# Designing a minibinder against a Weissella glyoxalase

The target is a glyoxalase from Weissella, possibly a single domain of the full protein. The binding site is made of β-strand segments and their adjoining loops, and the binder is a 77-residue miniprotein.

Target sequence: MNNDVEVMLYVTDVDREAKFWQSVGFVERDRQDMGTTEMVQMAPSEDGAFAFNIFDLTFIKENSPEVADNVPSVMLHSDDIETLYEKMQSLGIETGELVEMGLQKVFNFANPDGLYFGVSGI

Starting binder sequence: PKFEIKEKYVEFEVEGETVSVLKEKKGFFVERKPLGAEEGEIAFFNNMAQASKYMSKEMAEAVKEALEILEELEKQQ

The predicted pose of the binder on its target:
């Protein structure tokens, strides 16, 4: 195995989701035609080890129903979490409270489908 | 385990770790810190079905109980 990690994200509108992640600083690395839908790969940078592979939920329910209810457990990290928190609020993204936990700060935020993601950082 | 209620979270010890649970409006954070360590690892989960895949049965039951305590405290506010 190498260091590359891809996490599957199943959403009701792939283009809307891709634009959401782009608004918070992710970049599109890849886009694949799946026939009636597309898969879009979004990542924090062009060359980093992590990416979301964003699939249409209806497509997944039809082709891989056993995984359709899976939701990834993802902790995102920020080297300046207060600036990220303020940016997300300024974009109108639904966020939880920014709270100290241990030696870090944490908050969560919702994607367009109302799925929450965690952020920790300094 | 013995639960300690802090201002924003519930703390307890299980399986040689200090564990803290912070509930958000949706989902929750879990910090797991080995006893004597300065830093723990923090994970975020949307629900217990997701969280239980990443921890022992004993820890999952304790986290669930901590969430119930936090939910009850939330109703009093």
């Amino acid at each position: 195995m190498n260091n590359d990690v891809e996490v599957m994200l199943y959403v009701t509108d792939v283009d809307r989701e891709a634009k959401f992640w782009q608004s918070v600083g992710f970049v599109e690395r890849d886009r694949q035609d799946m026939g009636t839908t597309e898969m879009v790969q979004m990542a924090p940078s062009e060359d980093g080890a992590f990416a979301f592979n964003i699939f249409d939920l209806t497509f997944i329910k039809e082709n891989s129903p056993e995984v359709a209810d899976n939701v990834p457990s993802v902790m995102l990290h920020s080297d300046d979490i207060e600036t990220l928190y303020e940016k997300m609020q300024s974009l109108g993204i639904e966020t939880g409270e920014l709270v100290e936990m241990g030696l870090q700060k944490v908050f969560n935020f919702a994607n367009p489908d109302g799925l929450y993601f965690g952020v920790s950082g300094i | 385990p013995k639960f300690e209620i802090k201002e924003k979270y519930v703390e307890f010890e299980v399986e040689g770790e200090t564990v803290s649970v912070l509930k958000e409006k949706k989902g929750f954070f879990v910090e797991r810190k080995p006893l004597g360590a300065e830093e723990g690892e923090i994970a975020f989960f949307n629900n217990m079905a997701q969280a239980s895949k990443y921890m022992s049965k004993e820890m999952a039951e304790a986290v669930k109980e901590a969430l119930e305590i936090l939910e009850e405290l939330e109703k009093q506010q």

All structures and outcomes here are computed, and none has been confirmed by experiment.

The site runs over the target's Val71 to Met75, Glu94 to Asn108 and Leu115 to Val119, mixing hydrophobic side chains with polar ones and accessible backbone. In what follows, residues numbered 71 and above are the target's, and those up to 50 are the binder's. Each mutant is built on the current lead, the best design so far, and compared with it.

## 1. E39Q

Glu39, in a binder loop, rests against the target's Leu103. In silico, the affinity of the E39Q mutant is on par with the current lead, which stays in place. Gln39 keeps the contact and adds a hydrogen bond to the Leu103 backbone. Apparently neither the charge nor the extra bond matters much here.

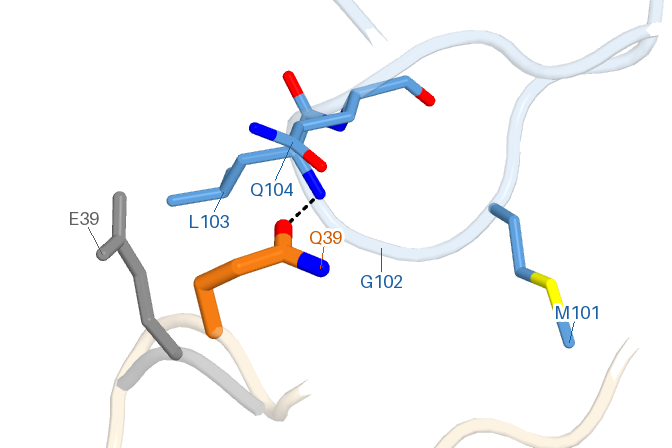
E39Q beside the target's Met101 to Gln104, with the old side chain in gray, the new one in orange and target residues in blue. Throughout, dashed lines are the polar contacts of just the one model drawn; a bond that most other predictions lack is treated as absent in the text.

## 2. V21Y

Val21, on the binder's second strand, only grazes the target's Met101. With V21Y, predicted association is disfavored relative to the current lead, and the mutation is dropped. No reliable pose emerges. So faint a contact cannot explain the loss, but a bulky ring may disturb the binder's own packing.

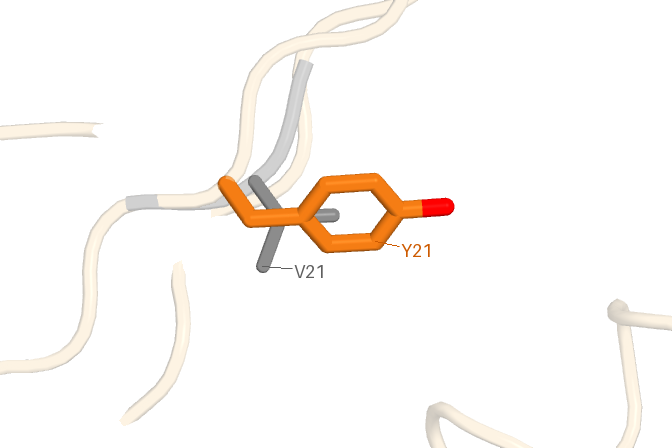
V21Y, with no target residue near enough to be drawn.

## 3. V30A and I42N

Val30, on the third strand, hardly reaches Met101, while Ile42, on the fourth, lies against the target's Met75, Met101 and Val106. All told, the double mutant is predicted to bind more weakly and is set aside. Its placement on the target is uncertain. A polar asparagine should suit that hydrophobic patch poorly, though alanine could also weaken the binder's sheet.

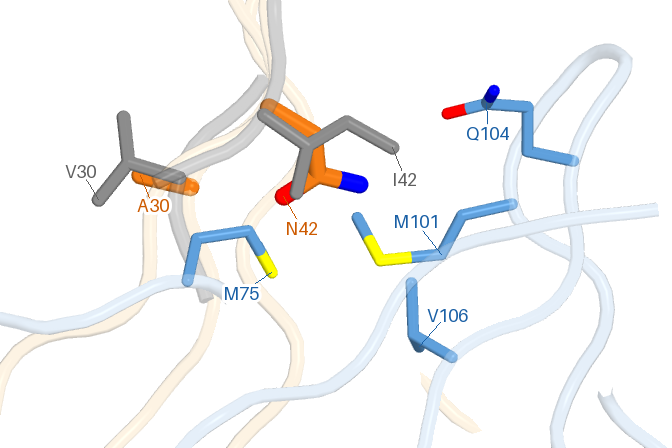
I42N and V30A, with the target's Met75, Met101, Gln104 and Val106.

## 4. F29R and E39W

Phe29, on the third strand, spreads across the target's Met75, Met101, Val106, Phe107, Asn108 and Gly118, and Glu39 touches Leu103. The mutant's computed affinity falls far below that of the current lead, so neither mutation is kept. There is no dependable pose to inspect. Burying arginine's charge is a plausible cause, but this pair cannot separate it from the tryptophan's effect.

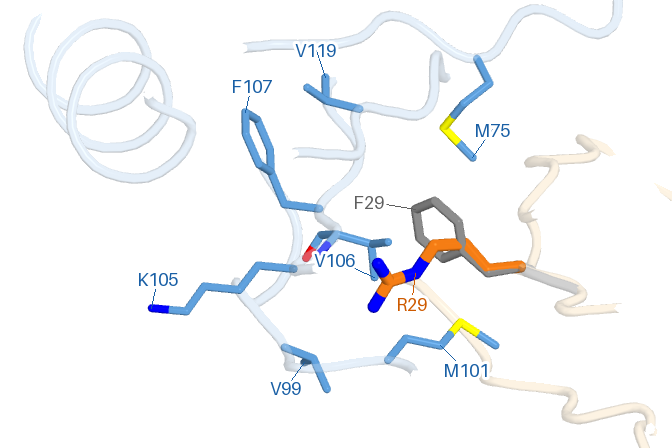
F29R laid onto the earlier design's pose, near the target's Met75, Met101, Val106 and Phe107.

## 5. V21K

This mutation puts a lysine in place of Val21, on the fringe of the target's Met101. Modelled association is strongly disfavored, and the current lead stands. The complex again lacks a trustworthy pose. Since both tyrosine and lysine do harm, the position may need an aliphatic side chain to support the binder's fold.

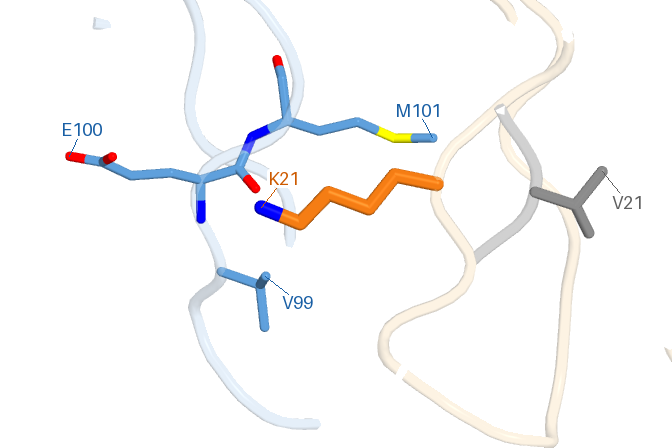
V21K laid onto the earlier design's pose, with the target's Val99, Glu100 and Met101.

## 6. E31L and Q50S

Glu31, on the third strand, leans on the target's Met101. Gln50, in the first helix, hydrogen bonds to the backbone of Val71 and Pro72 and touches Ser73. Overall, the mutant is expected to bind no differently, and it is not adopted.

Leu31 still meets Met101, whereas the short Ser50 only brushes Ser73. The binder's Asn46 gains hydrogen bonds to Pro72 and Ser73, and Phe44 loses its backbone bond to Ser73. This rearrangement may compensate for the missing glutamine.

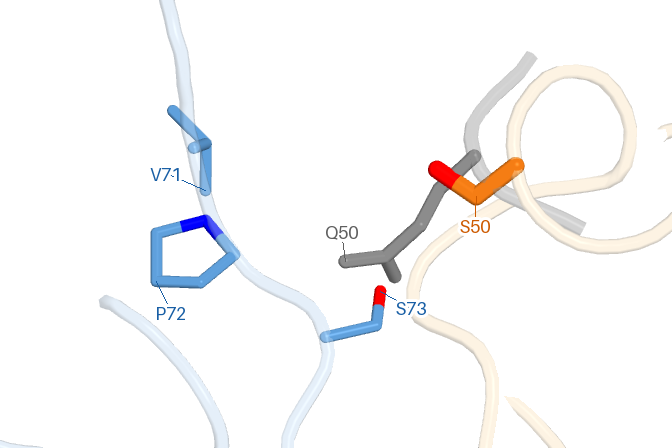
Q50S beside the target's Val71, Pro72 and Ser73.

## 7. F29E

Here Phe29 alone is changed, exchanging the ring that covers the target's Met75, Met101 and Val106 for a carboxylate. In silico, affinity declines steeply, and the mutant is discarded. It yields no convincing pose. Both mutants with a charge here fare badly, which suggests that this patch needs a large nonpolar partner.

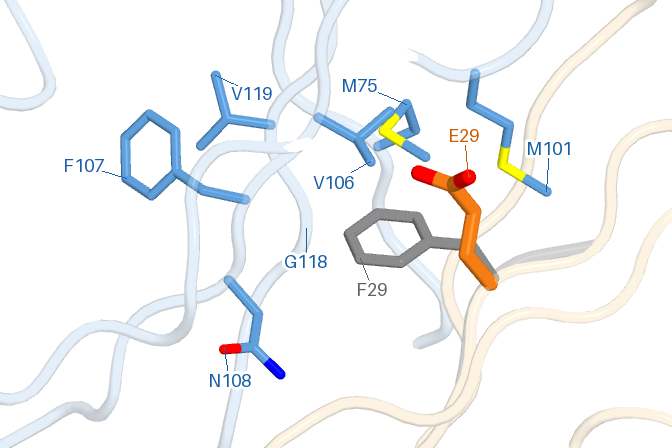
F29E laid onto the earlier design's pose, among target residues including Met75, Met101, Val106 and Phe107.

## 8. E24Q and N46I

Glu24, on the second strand, touches the target's Asn108, and the loop residue Asn46 hydrogen bonds to the backbone of Tyr116. For the binder carrying both mutations, predicted association is favored, and it becomes the current lead.

Gln24 lies against Gly96 and Asn108 and hydrogen bonds to the backbone of Glu97 and Asn108. Ile46 packs against Val71 and Ser73, making a backbone hydrogen bond to Ser73. Nearby, the binder's Lys25 gains a salt bridge to Glu94 and contact with Tyr116, and Phe44 reaches Met75. Backbone bonds from Lys26 to Asn108 and from Phe44 to Ser73 disappear.

An amide can donate hydrogen bonds, as a carboxylate cannot, and it avoids repulsion from Glu97, while isoleucine offers Val71 a nonpolar neighbor. Either or both could account for the gain.

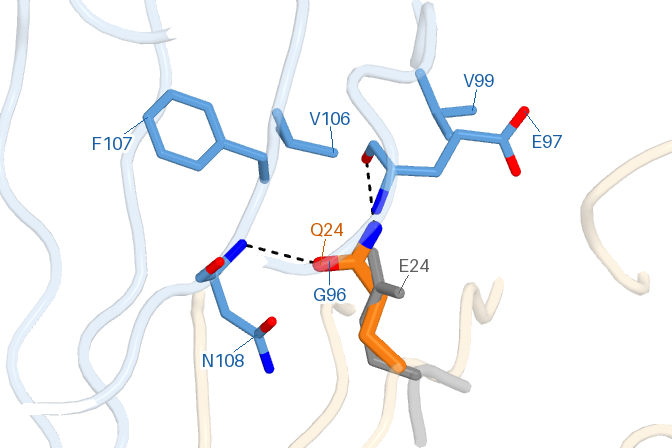
E24Q with the target's Gly96, Glu97, Val99 and Val106 to Asn108.

## 9. G27M and Q50E

Gly27, on the third strand, makes only slight contact with the target's Asn108. Gln50 now hydrogen bonds to Ser73 and to the backbone of Val71 and Ser73. All told, the mutant is predicted to bind far more weakly and is not kept. Its pose is unresolved. Methionine may crowd a spot suited to glycine, or glutamate may be repelled by backbone carbonyls; the two cannot be told apart here.

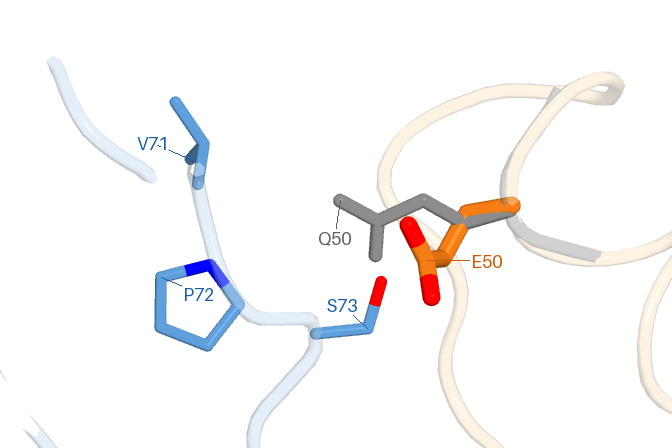
Q50E next to the target's Val71, Pro72 and Ser73.

## 10. Y9F

Tyr9 sits in a binder loop with no consistent target contact. The computed affinity of Y9F matches the current lead, which is retained. Phe9 just skims the target's Glu100, so the lost hydroxyl probably contributed little to the interface.

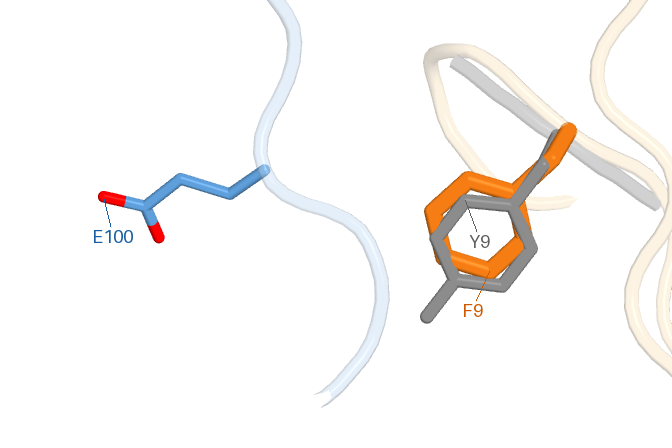
Y9F and the target's Glu100.

## 11. L22M

Leu22, on the second strand, nestles against the target's Val99 and Met101. With L22M, modelled association is heavily disfavored, and leucine stays. Met22 keeps Val99 but loses Met101. Hydrophobicity alone seems insufficient: leucine's branched end may span these residues better than a flexible, unbranched chain.

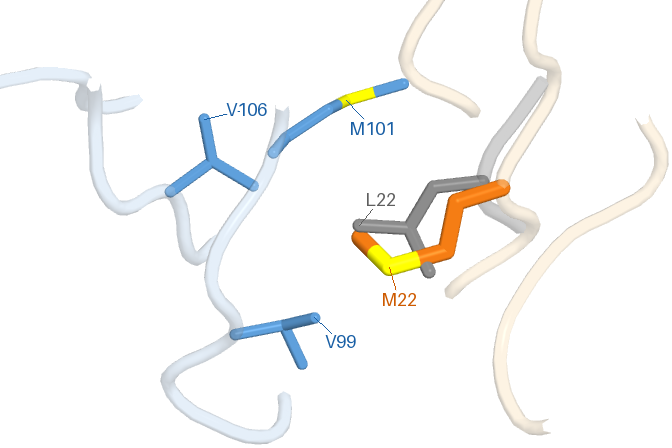
L22M with the target's Val99, Met101 and Val106.

## 12. K26G

Lys26, in the loop between the second and third strands, rests on the target's Tyr116. On balance, K26G is predicted to bind more strongly, and it takes over as the current lead. Gly26 has only glancing contact with Asn108 and Tyr116, so contacts do not explain the gain. Glycine may ease the turn by allowing backbone angles that strain other residues.

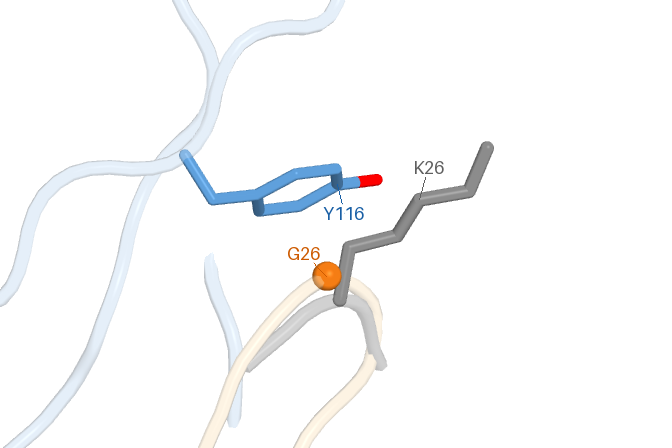
K26G beside the target's Tyr116.

## 13. F44Y

Phe44, on the fourth strand, covers the target's Met75, Asn108, Tyr116, Phe117 and Gly118. In silico, F44Y improves affinity, and the mutant becomes the current lead. Tyr44 preserves all this packing and adds a hydrogen bond to Asn108, while the binder's Lys8 settles against Glu97. The likely benefit is a hydroxyl that finds a polar partner without displacing the ring.

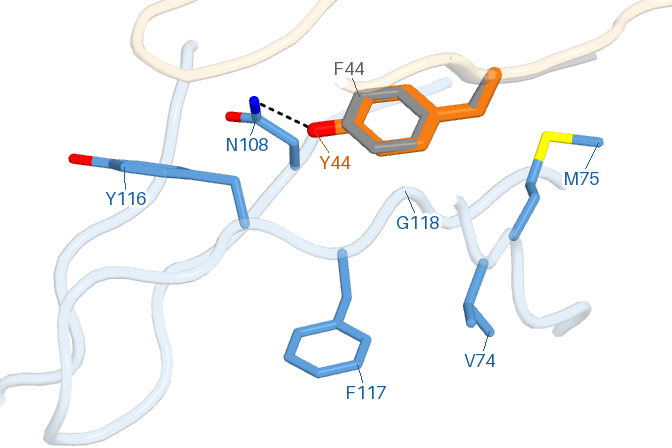
F44Y with the target's Val74, Met75, Asn108 and Tyr116 to Gly118.

## 14. Y44S

Serine now replaces Tyr44, which spans the target's Met75 and Tyr116 to Gly118 and bonds to Asn108. Predicted association is sharply disfavored, so tyrosine is retained. Ser44 touches only Met75, and Lys8 no longer packs against Glu97. A hydroxyl appears to be of little use without the ring that fills the space and carries it to Asn108.

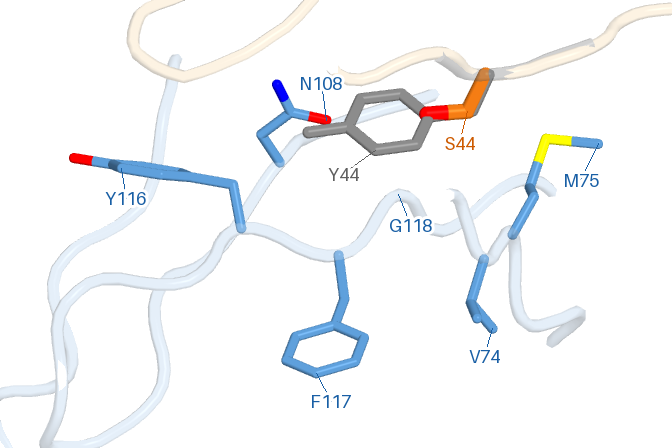
Y44S with the target's Val74, Met75, Asn108 and Tyr116 to Gly118.

## 15. Y44V

Valine, a nonpolar residue common in strands, takes the place of the same tyrosine and its broad contact with the target. All told, Y44V is expected to bind much more weakly and is dropped. Val44 reaches Met75 and Gly118 and makes a backbone bond to Ser73, but loses Asn108, Tyr116 and Phe117. The binder's Ile46 comes away from Ser73, and Gln50 loses its bond to that residue's backbone. Taken together, the variants here point to a need for a broad aromatic ring.

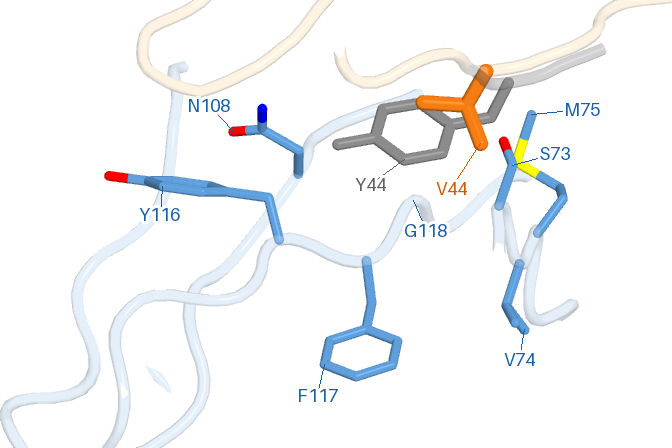
Y44V with the target's Ser73 to Met75, Asn108 and Tyr116 to Gly118.

## 16. L22S

Leu22, which bridges the target's Val99 and Met101, becomes a small polar residue. Computed affinity drops far below the current lead, which is unchanged. Ser22 keeps Met101 but loses Val99. Although Gln24 gains contact with Phe107, Ile46 and Gln50 lose hydrogen bonds to the target's backbone around Val71 and Ser73. Underfilling this spot may shift the whole binder.

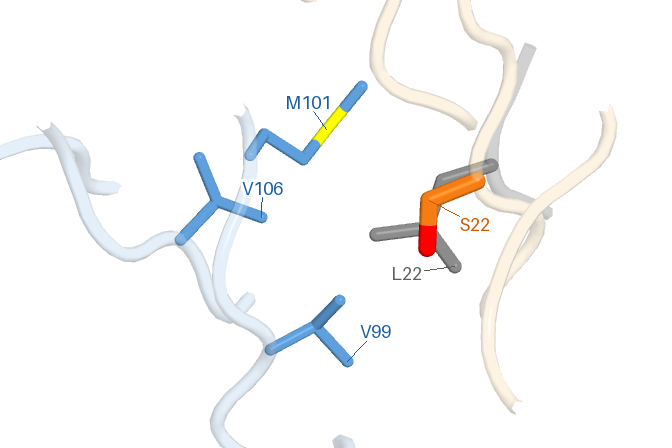
L22S with the target's Val99, Met101 and Val106.

## 17. V21L and E31K

Both Val21 and Glu31 border the target's Met101, the valine only faintly. For this mutant, modelled association is on par with the current lead, and the pair is not carried forward.

Leu21 has no lasting target contact, consistent with an aliphatic residue serving the fold. Lys31 lies along Met101 and hydrogen bonds to its backbone, and Glu39 gains a bond to the Leu103 backbone. However, Phe29 and Ile42 lose touch with Met101, so polar gains may be offset by lost packing.

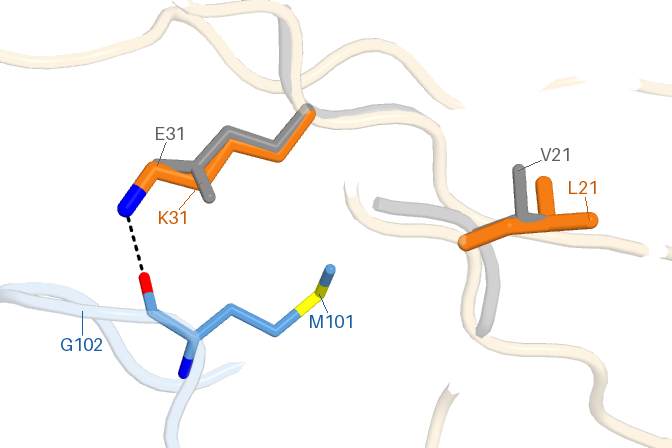
E31K and V21L near the target's Met101 and Gly102.

## 18. L22V and I42T

Leu22 meets the target's Val99 and Met101, and Ile42 meets Met75, Met101 and Val106. Overall, the mutant is predicted to bind far more weakly and is set aside.

Val22 keeps both partners, but Thr42 retains only Met75. Gln24 picks up Phe107, and Lys8 loses its packing on Glu97. The smaller, more polar threonine probably leaves the hydrophobic patch poorly covered, although the shorter valine may contribute too.

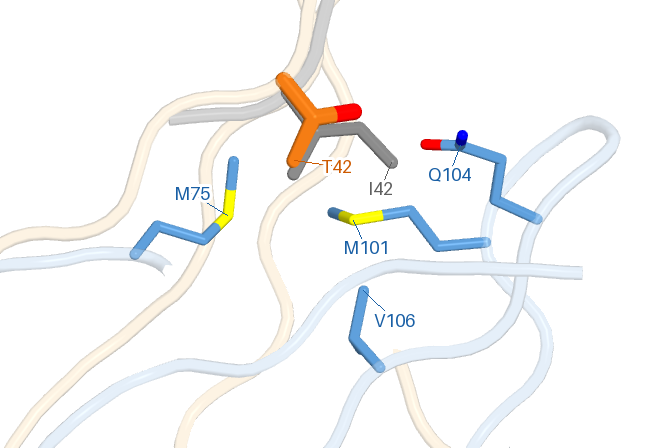
I42T with the target's Met75, Met101, Gln104 and Val106.

## The resulting design

The best design is the mutant from section 13, which carries E24Q, K26G, F44Y and N46I. Its predicted binding is far better than that of the starting binder, and its interface is modelled with confidence.

Final binder sequence: PKFEIKEKYVEFEVEGETVSVLKQKGGFFVERKPLGAEEGEIAYFINMAQASKYMSKEMAEAVKEALEILEELEKQQ

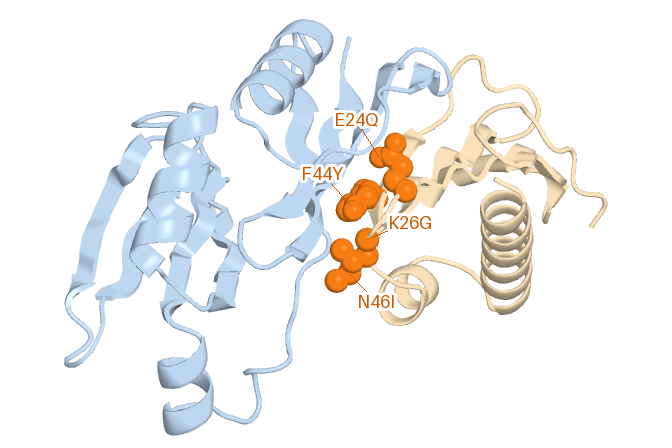
The whole final complex, with the target in pale blue, the binder in pale orange and side chains that differ from the start as orange spheres.

## What this target wants from a binder

The predictions favor a well-fitted hydrophobic center over the target's Met75, Val99, Met101 and Val106. On the binder, that means phenylalanine at 29, leucine at 22 and an aromatic ring at 44, preferably tyrosine for its bond to Asn108. Isoleucine also looks appropriate at 42, though it was only replaced alongside other mutations.

Around this center, they favor Gln24 and Ile46 as a pair, the first bonding to the target's backbone and the second packing near Val71, together with glycine in the loop at 26. The binder's Lys8 and Lys25 form modelled salt bridges with Glu97 and Glu94, but neither was mutated. Positions 9, 31 and 39 appear more forgiving, and extra hydrogen bonds at 31 and 39 bring no net predicted gain.

The predictions argue against charge at 29, small side chains at 44, methionine or serine at 22, and tyrosine or lysine at 21, even though that position scarcely meets the target. With less certainty, they also discourage polar residues at 42 and the combination of Met27 with Glu50.